Q: What are the target and the starting design?

A: The target is endoribonuclease YbeY from a Chloroflexota bacterium: MEINIVIAPKFARRISHKELRAAATRVLAAETPDVINSLSIVIVGDRAMKNYNRRFHQVNAPTDVLSFASPLHDEYLGDVIISYDTAKENARRAGWRVRDELELLITHGILHLLGYDDATPGAREAMWRRQAEILEQVSANSWS

The binder is an antibody Fv with a heavy chain (HC) and a light chain (LC): VH: EVQLVESGGGLVKPGGSLKLSCAASGFTVEDHGISWVRQTPEKRLEWVAMITPEDGETYYPDSVKGRFTISRDNAKNTLYLQMSSLRSEDTAMYYCARRGFKMGFKYWGQGTLVTVSS VL: DIQMTQSPASQSASLGESVTITCLASQTVNYDLAWYQQKPGKSPQLLIYAASVLMDGVPSRFSGSGSGTKFSFKISSLQAEDFVSYYCQQYWNVPTTFGGGTKLEIK

Numbering is sequential along each chain, and residues without HC or LC belong to the target. All structures and outcomes here are computed predictions, not measurements.

Q: How does it sit?

A: HC CDR3 meets Trp96, Leu104, Leu135 and Glu136, while HC Glu54 forms salt bridges with Arg97 and Arg99. LC CDR1 and CDR2 cover the helix from Arg124 to Ala132, and LC CDR3 holds Arg93.

Q: What comes of HC Asp31→Tyr/HC His32→Arg/LC Ala50→Trp?

A: Predicted affinity decreases sharply. Originally, HC Asp31 grazes Arg97, HC His32 grazes Trp143, and LC Ala50 rests against Trp128. The new design cannot be placed reliably. Three larger side chains may crowd the interface, but none can be blamed individually.

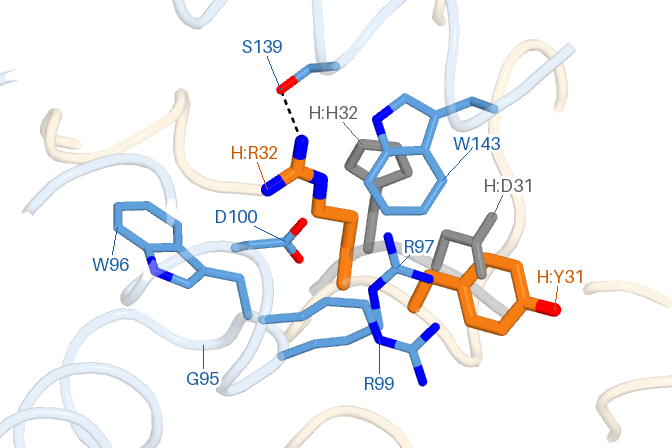
HC Asp31→Tyr and HC His32→Arg are shown near Arg97 and Trp143, with old side chains gray, new ones orange and target residues blue. In every panel, a dashed line is a polar contact in that particular model; only those that persist from model to model count as bonds in the text.

Q: What about LC Tyr31→Val?

A: It is far less likely to bind, by the model. The CDR1 tyrosine lies against Arg124 and Trp128, and with valine no dependable pose emerges. A short, branched side chain probably cannot replace the ring's reach and flat surface.

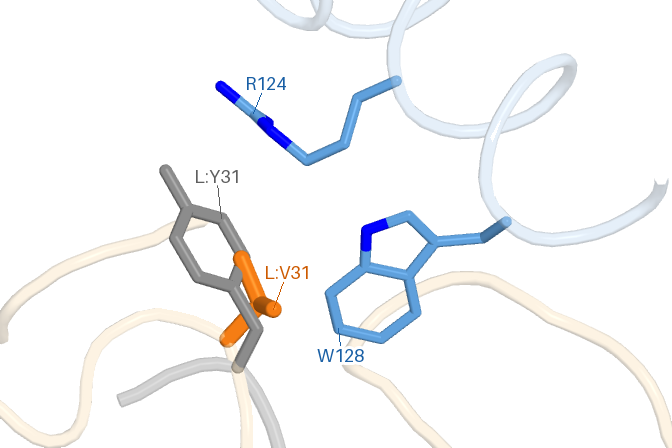
LC Tyr31→Val is shown with Arg124 and Trp128.

Q: And LC Tyr91→Phe?

A: This comes out far behind in the prediction, with no trustworthy pose. The CDR3 tyrosine only brushes Ala94, so target contacts do not explain the drop. Its hydroxyl might support the antibody's own structure.

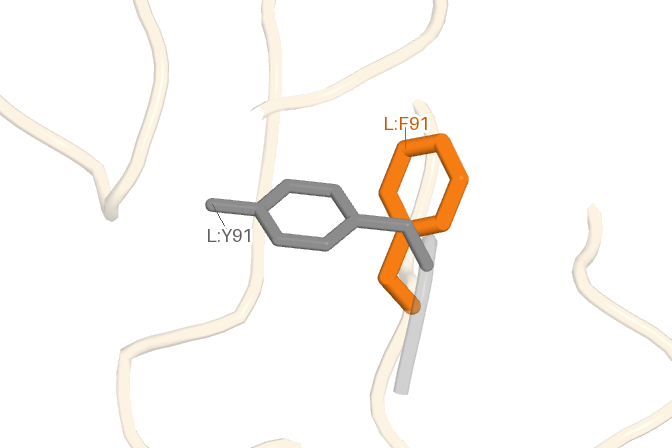
LC Tyr91→Phe is shown with no target residue close enough to draw.

Q: How does HC His32→Phe fare by itself?

A: It is predicted to bind much more weakly. Phenylalanine presses against Trp143, which histidine only skims, but hydrogen bonds vanish from HC Arg99 to the Gly95 backbone and from HC Tyr107 to Glu136. Better local packing may come at the cost of shifting neighbouring contacts.

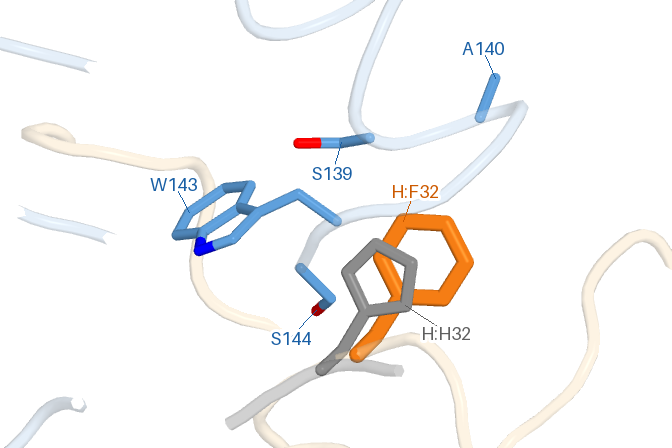
HC His32→Phe is shown near Ser139 and Trp143, with the old binder laid onto the new pose.

Q: What does HC Gly100→Leu do?

A: Predicted affinity increases, making this the current lead. Glycine in CDR3 hardly reaches Trp96, whereas leucine lies along Glu136, and HC Tyr59 now meets Gly95. In this setting, the added packing seems to outweigh HC Arg99 losing its contacts with Gly95 and Trp96.

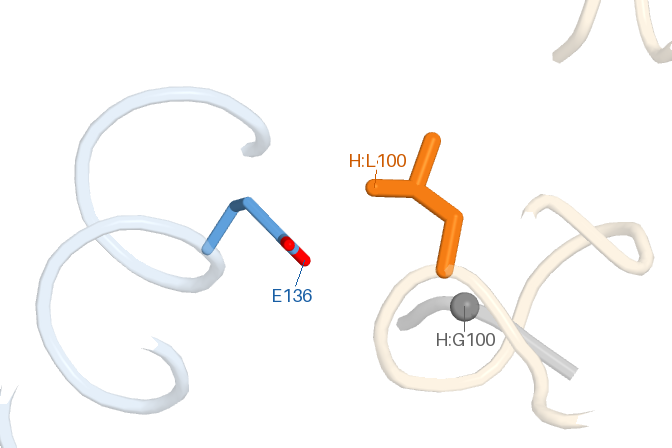
HC Gly100→Leu is shown with Glu136.

Q: What happens with HC Thr28→Leu/LC Tyr49→Ile?

A: Predicted affinity is about the same, so the current lead stays. HC position 28 makes no lasting target contact either way. At LC framework position 49, isoleucine keeps only a trace of tyrosine's contact with Ala132. HC Phe101 gains Glu103, perhaps offsetting the loss of a salt bridge from HC Arg98 to Glu136 and of LC Val53's contact with Trp128.

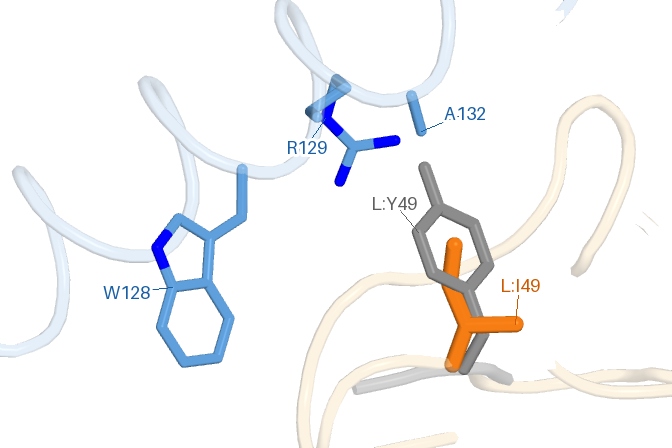
LC Tyr49→Ile is shown with Trp128, Arg129 and Ala132.

Q: And HC Thr52→Asn/HC Leu100→Tyr?

A: The prediction is roughly level, and neither change is kept. Asparagine in CDR2 stays marginal, skimming Trp96 as well as Gly95. Tyrosine retains leucine's contact with Glu136 and adds Ala132, while HC Tyr59 leaves Gly95. There appears to be room for a ring, without a net benefit from this pair.

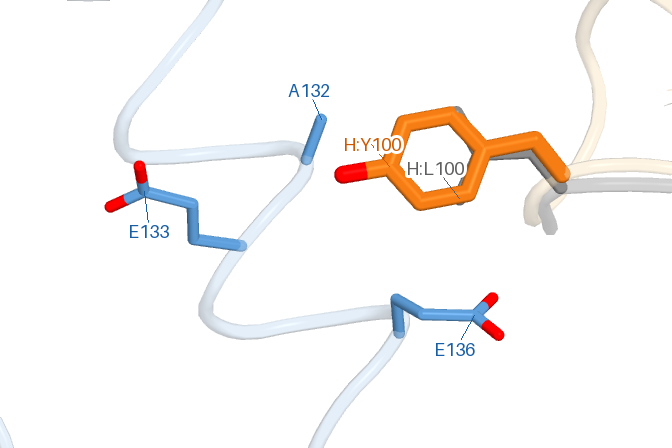
HC Leu100→Tyr is shown with Ala132, Glu133 and Glu136.

Q: How about HC Asp31→Ser/HC Tyr59→His?

A: This comes out ahead in the prediction and becomes the current lead. Neither aspartate nor serine holds the target steadily, and histidine gives up tyrosine's contact with Gly95, so the gain is probably indirect. HC CDR3 resettles: HC Arg99 regains Trp96, HC Phe101 trades Leu135 for Glu101, and HC Lys106 lies against Glu136. Meanwhile, HC Arg98 loses its salt bridge and HC Lys102 leaves Trp96. Neither change can take sole credit.

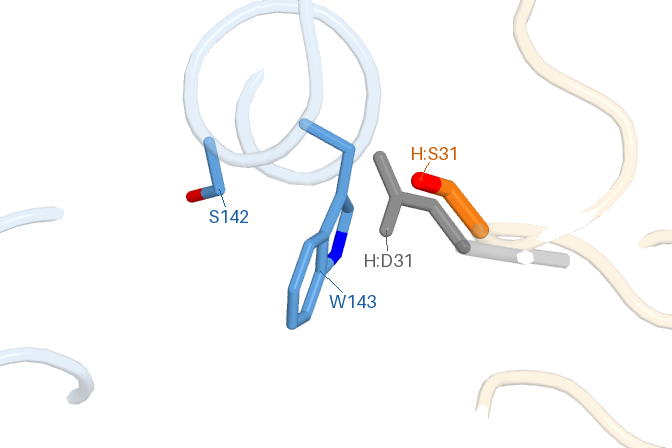
HC Asp31→Ser is shown with Ser142 and Trp143.

Q: What follows from HC Arg99→Lys/LC Tyr49→Glu?

A: The design is much less likely to bind, by the model. Arginine hydrogen-bonds to the Ala94 backbone and leans on Trp96; lysine does neither, despite keeping the charge. Glutamate scarcely reaches Ala132, where tyrosine sits snugly, and HC Lys106 and HC Tyr107 lose contacts with Glu136. Arginine's flat, hydrogen-bonding tip may be missed, though either change could be responsible.

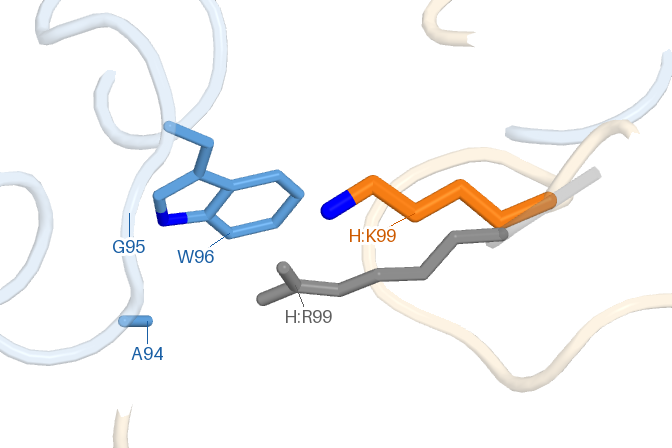
HC Arg99→Lys is shown with Ala94, Gly95 and Trp96.

Q: And LC Tyr31→Phe/LC Ser52→Lys/LC Asn93→Asp?

A: Predicted affinity decreases steeply. Phenylalanine keeps Trp128 but loses Arg124. Lysine abandons serine's hydrogen bond to Glu125 and brings positive charge near Arg124, which probably repels it. Aspartate lies against Arg93 as asparagine does. The first two changes look more suspect, but their effects cannot be separated.

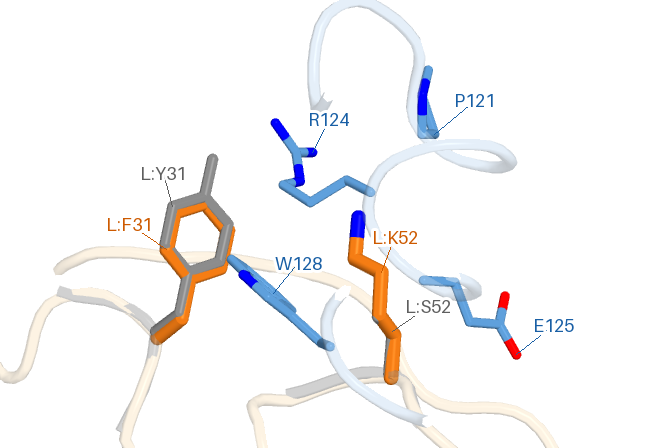
LC Tyr31→Phe and LC Ser52→Lys are shown with Arg124, Glu125 and Trp128.

Q: What does LC Val53→Ala do?

A: It falls far behind in the prediction. This CDR2 valine nestles among Glu125, Trp128 and Arg129, while alanine just grazes Glu125. Neighbouring LC Ser52 also loses its hold on Glu125, suggesting that valine's bulk both fills the space and positions the loop.

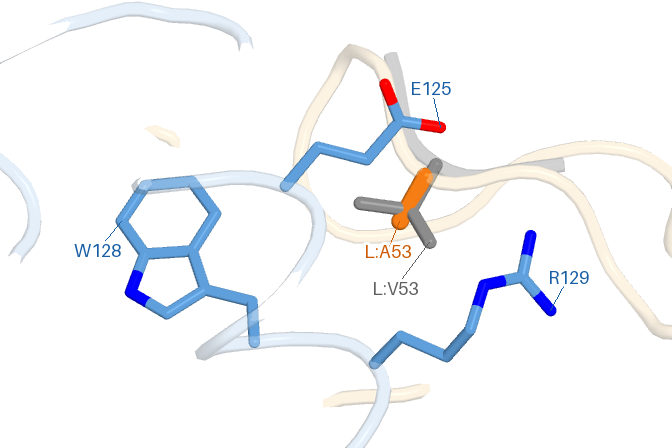
LC Val53→Ala is shown with Glu125, Trp128 and Arg129.

Q: And LC Leu54→Met?

A: Predicted affinity is essentially unchanged, and leucine stays. Both residues make only glancing contact with Arg129, so exchanging similar hydrophobic side chains here probably matters little. Elsewhere, HC Lys102 drifts near the like-charged Arg93.

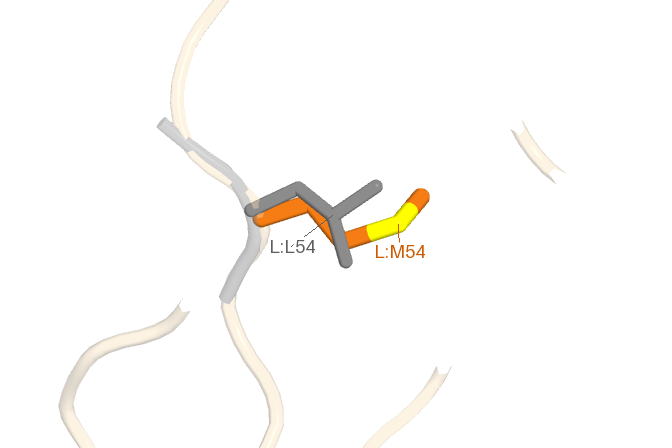
LC Leu54→Met is shown with no target residue near enough to draw.

Q: What comes of HC Pro53→Ser/HC Leu100→Gly/LC Asn93→Gln?

A: It is predicted to bind more tightly and becomes the current lead. Serine in CDR2 turns proline's packing against Arg97 into a hydrogen bond. The restored glycine surrenders close contact with Glu136, and glutamine preserves the contact with Arg93.

HC Ser31 and HC Gly33 now form backbone hydrogen bonds with Trp143, and HC His32 rests against it, although HC Phe101 and HC Met103 lose some contacts. Smaller, more flexible residues may make room for the target's tail, which could explain why leucine is now dispensable. No single change is isolated.

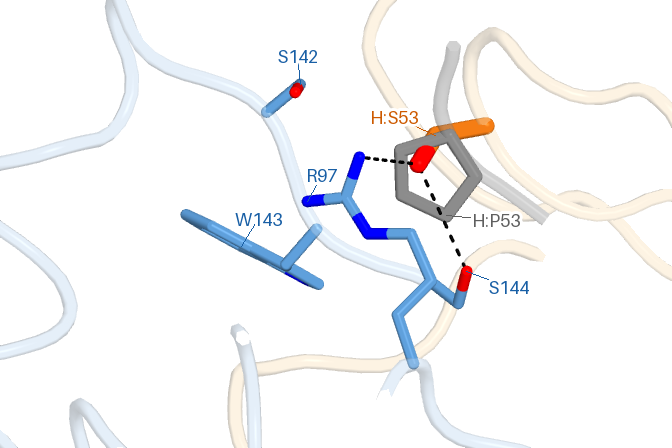
HC Pro53→Ser is shown with Arg97, Ser142, Trp143 and Ser144.

Q: How does HC Arg99→Ile fare?

A: Predicted affinity decreases, so arginine stays. In the current lead it hydrogen-bonds to the backbones of Ala94, Gly95 and Ser144 and lies against Trp96. Isoleucine, short and nonpolar, makes no sustained contact. HC residues 31 to 33 also release Trp143, suggesting that arginine helps secure the tail. A regained salt bridge from HC Arg98 to Glu136 does not compensate.

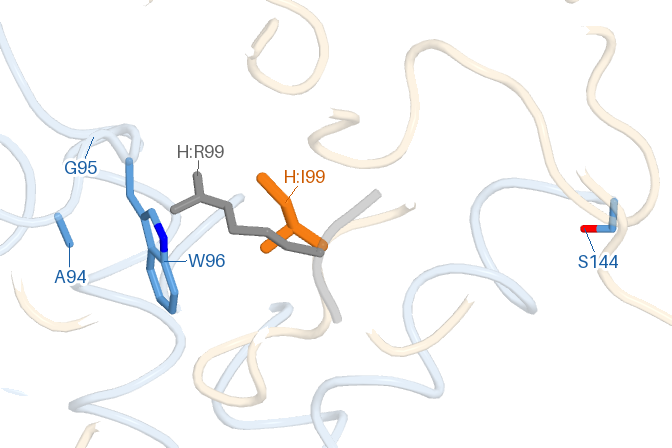
HC Arg99→Ile is shown with Ala94, Gly95, Trp96 and Ser144.

Q: Which design is best overall?

A: The one carrying HC Asp31→Ser/HC Pro53→Ser/HC Tyr59→His/LC Asn93→Gln, with HC Gly100 restored. It comes out far ahead of the start in the prediction, with a confidently modelled interface: VH: EVQLVESGGGLVKPGGSLKLSCAASGFTVESHGISWVRQTPEKRLEWVAMITSEDGETHYPDSVKGRFTISRDNAKNTLYLQMSSLRSEDTAMYYCARRGFKMGFKYWGQGTLVTVSS VL: DIQMTQSPASQSASLGESVTITCLASQTVNYDLAWYQQKPGKSPQLLIYAASVLMDGVPSRFSGSGSGTKFSFKISSLQAEDFVSYYCQQYWQVPTTFGGGTKLEIK

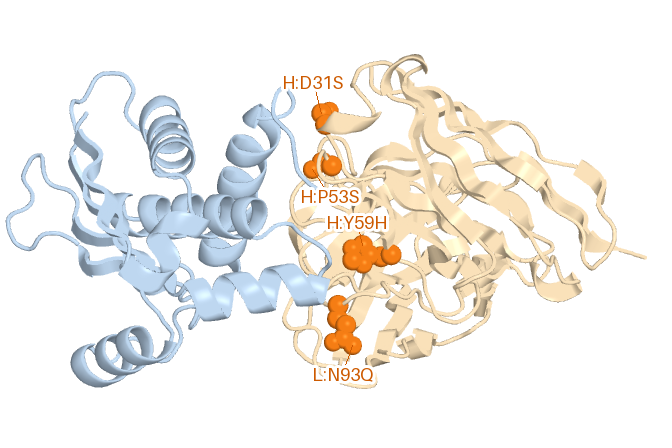
The final complex is shown with the target pale blue, the binder pale orange and side chains differing from the start as orange spheres.

Q: What does this target want from a binder?

A: Along the helix bearing Trp128, the predictions favor tyrosine at LC 31, a small hydrogen-bonding residue at LC 52 and valine's bulk at LC 53. They also favor keeping LC Tyr91, for unclear reasons, while LC CDR3 grips the Arg93 backbone.

On the HC side, they favor Arg99 for bonding to the target's backbone, Phe101 against Leu104, Leu135 and Trp143, and complementary charges: HC Glu54 facing Arg97 and Arg99, HC Lys102 facing Glu101, and HC Lys106 facing Glu136. The best design pairs the backbone of HC 31 to 33 with Trp143 and bonds HC Ser53 to Arg97.

The predictions argue against shrinking LC Tyr31 or LC Val53, replacing HC Arg99 or enlarging HC His32, and, less certainly, against placing positive charge beside Arg124.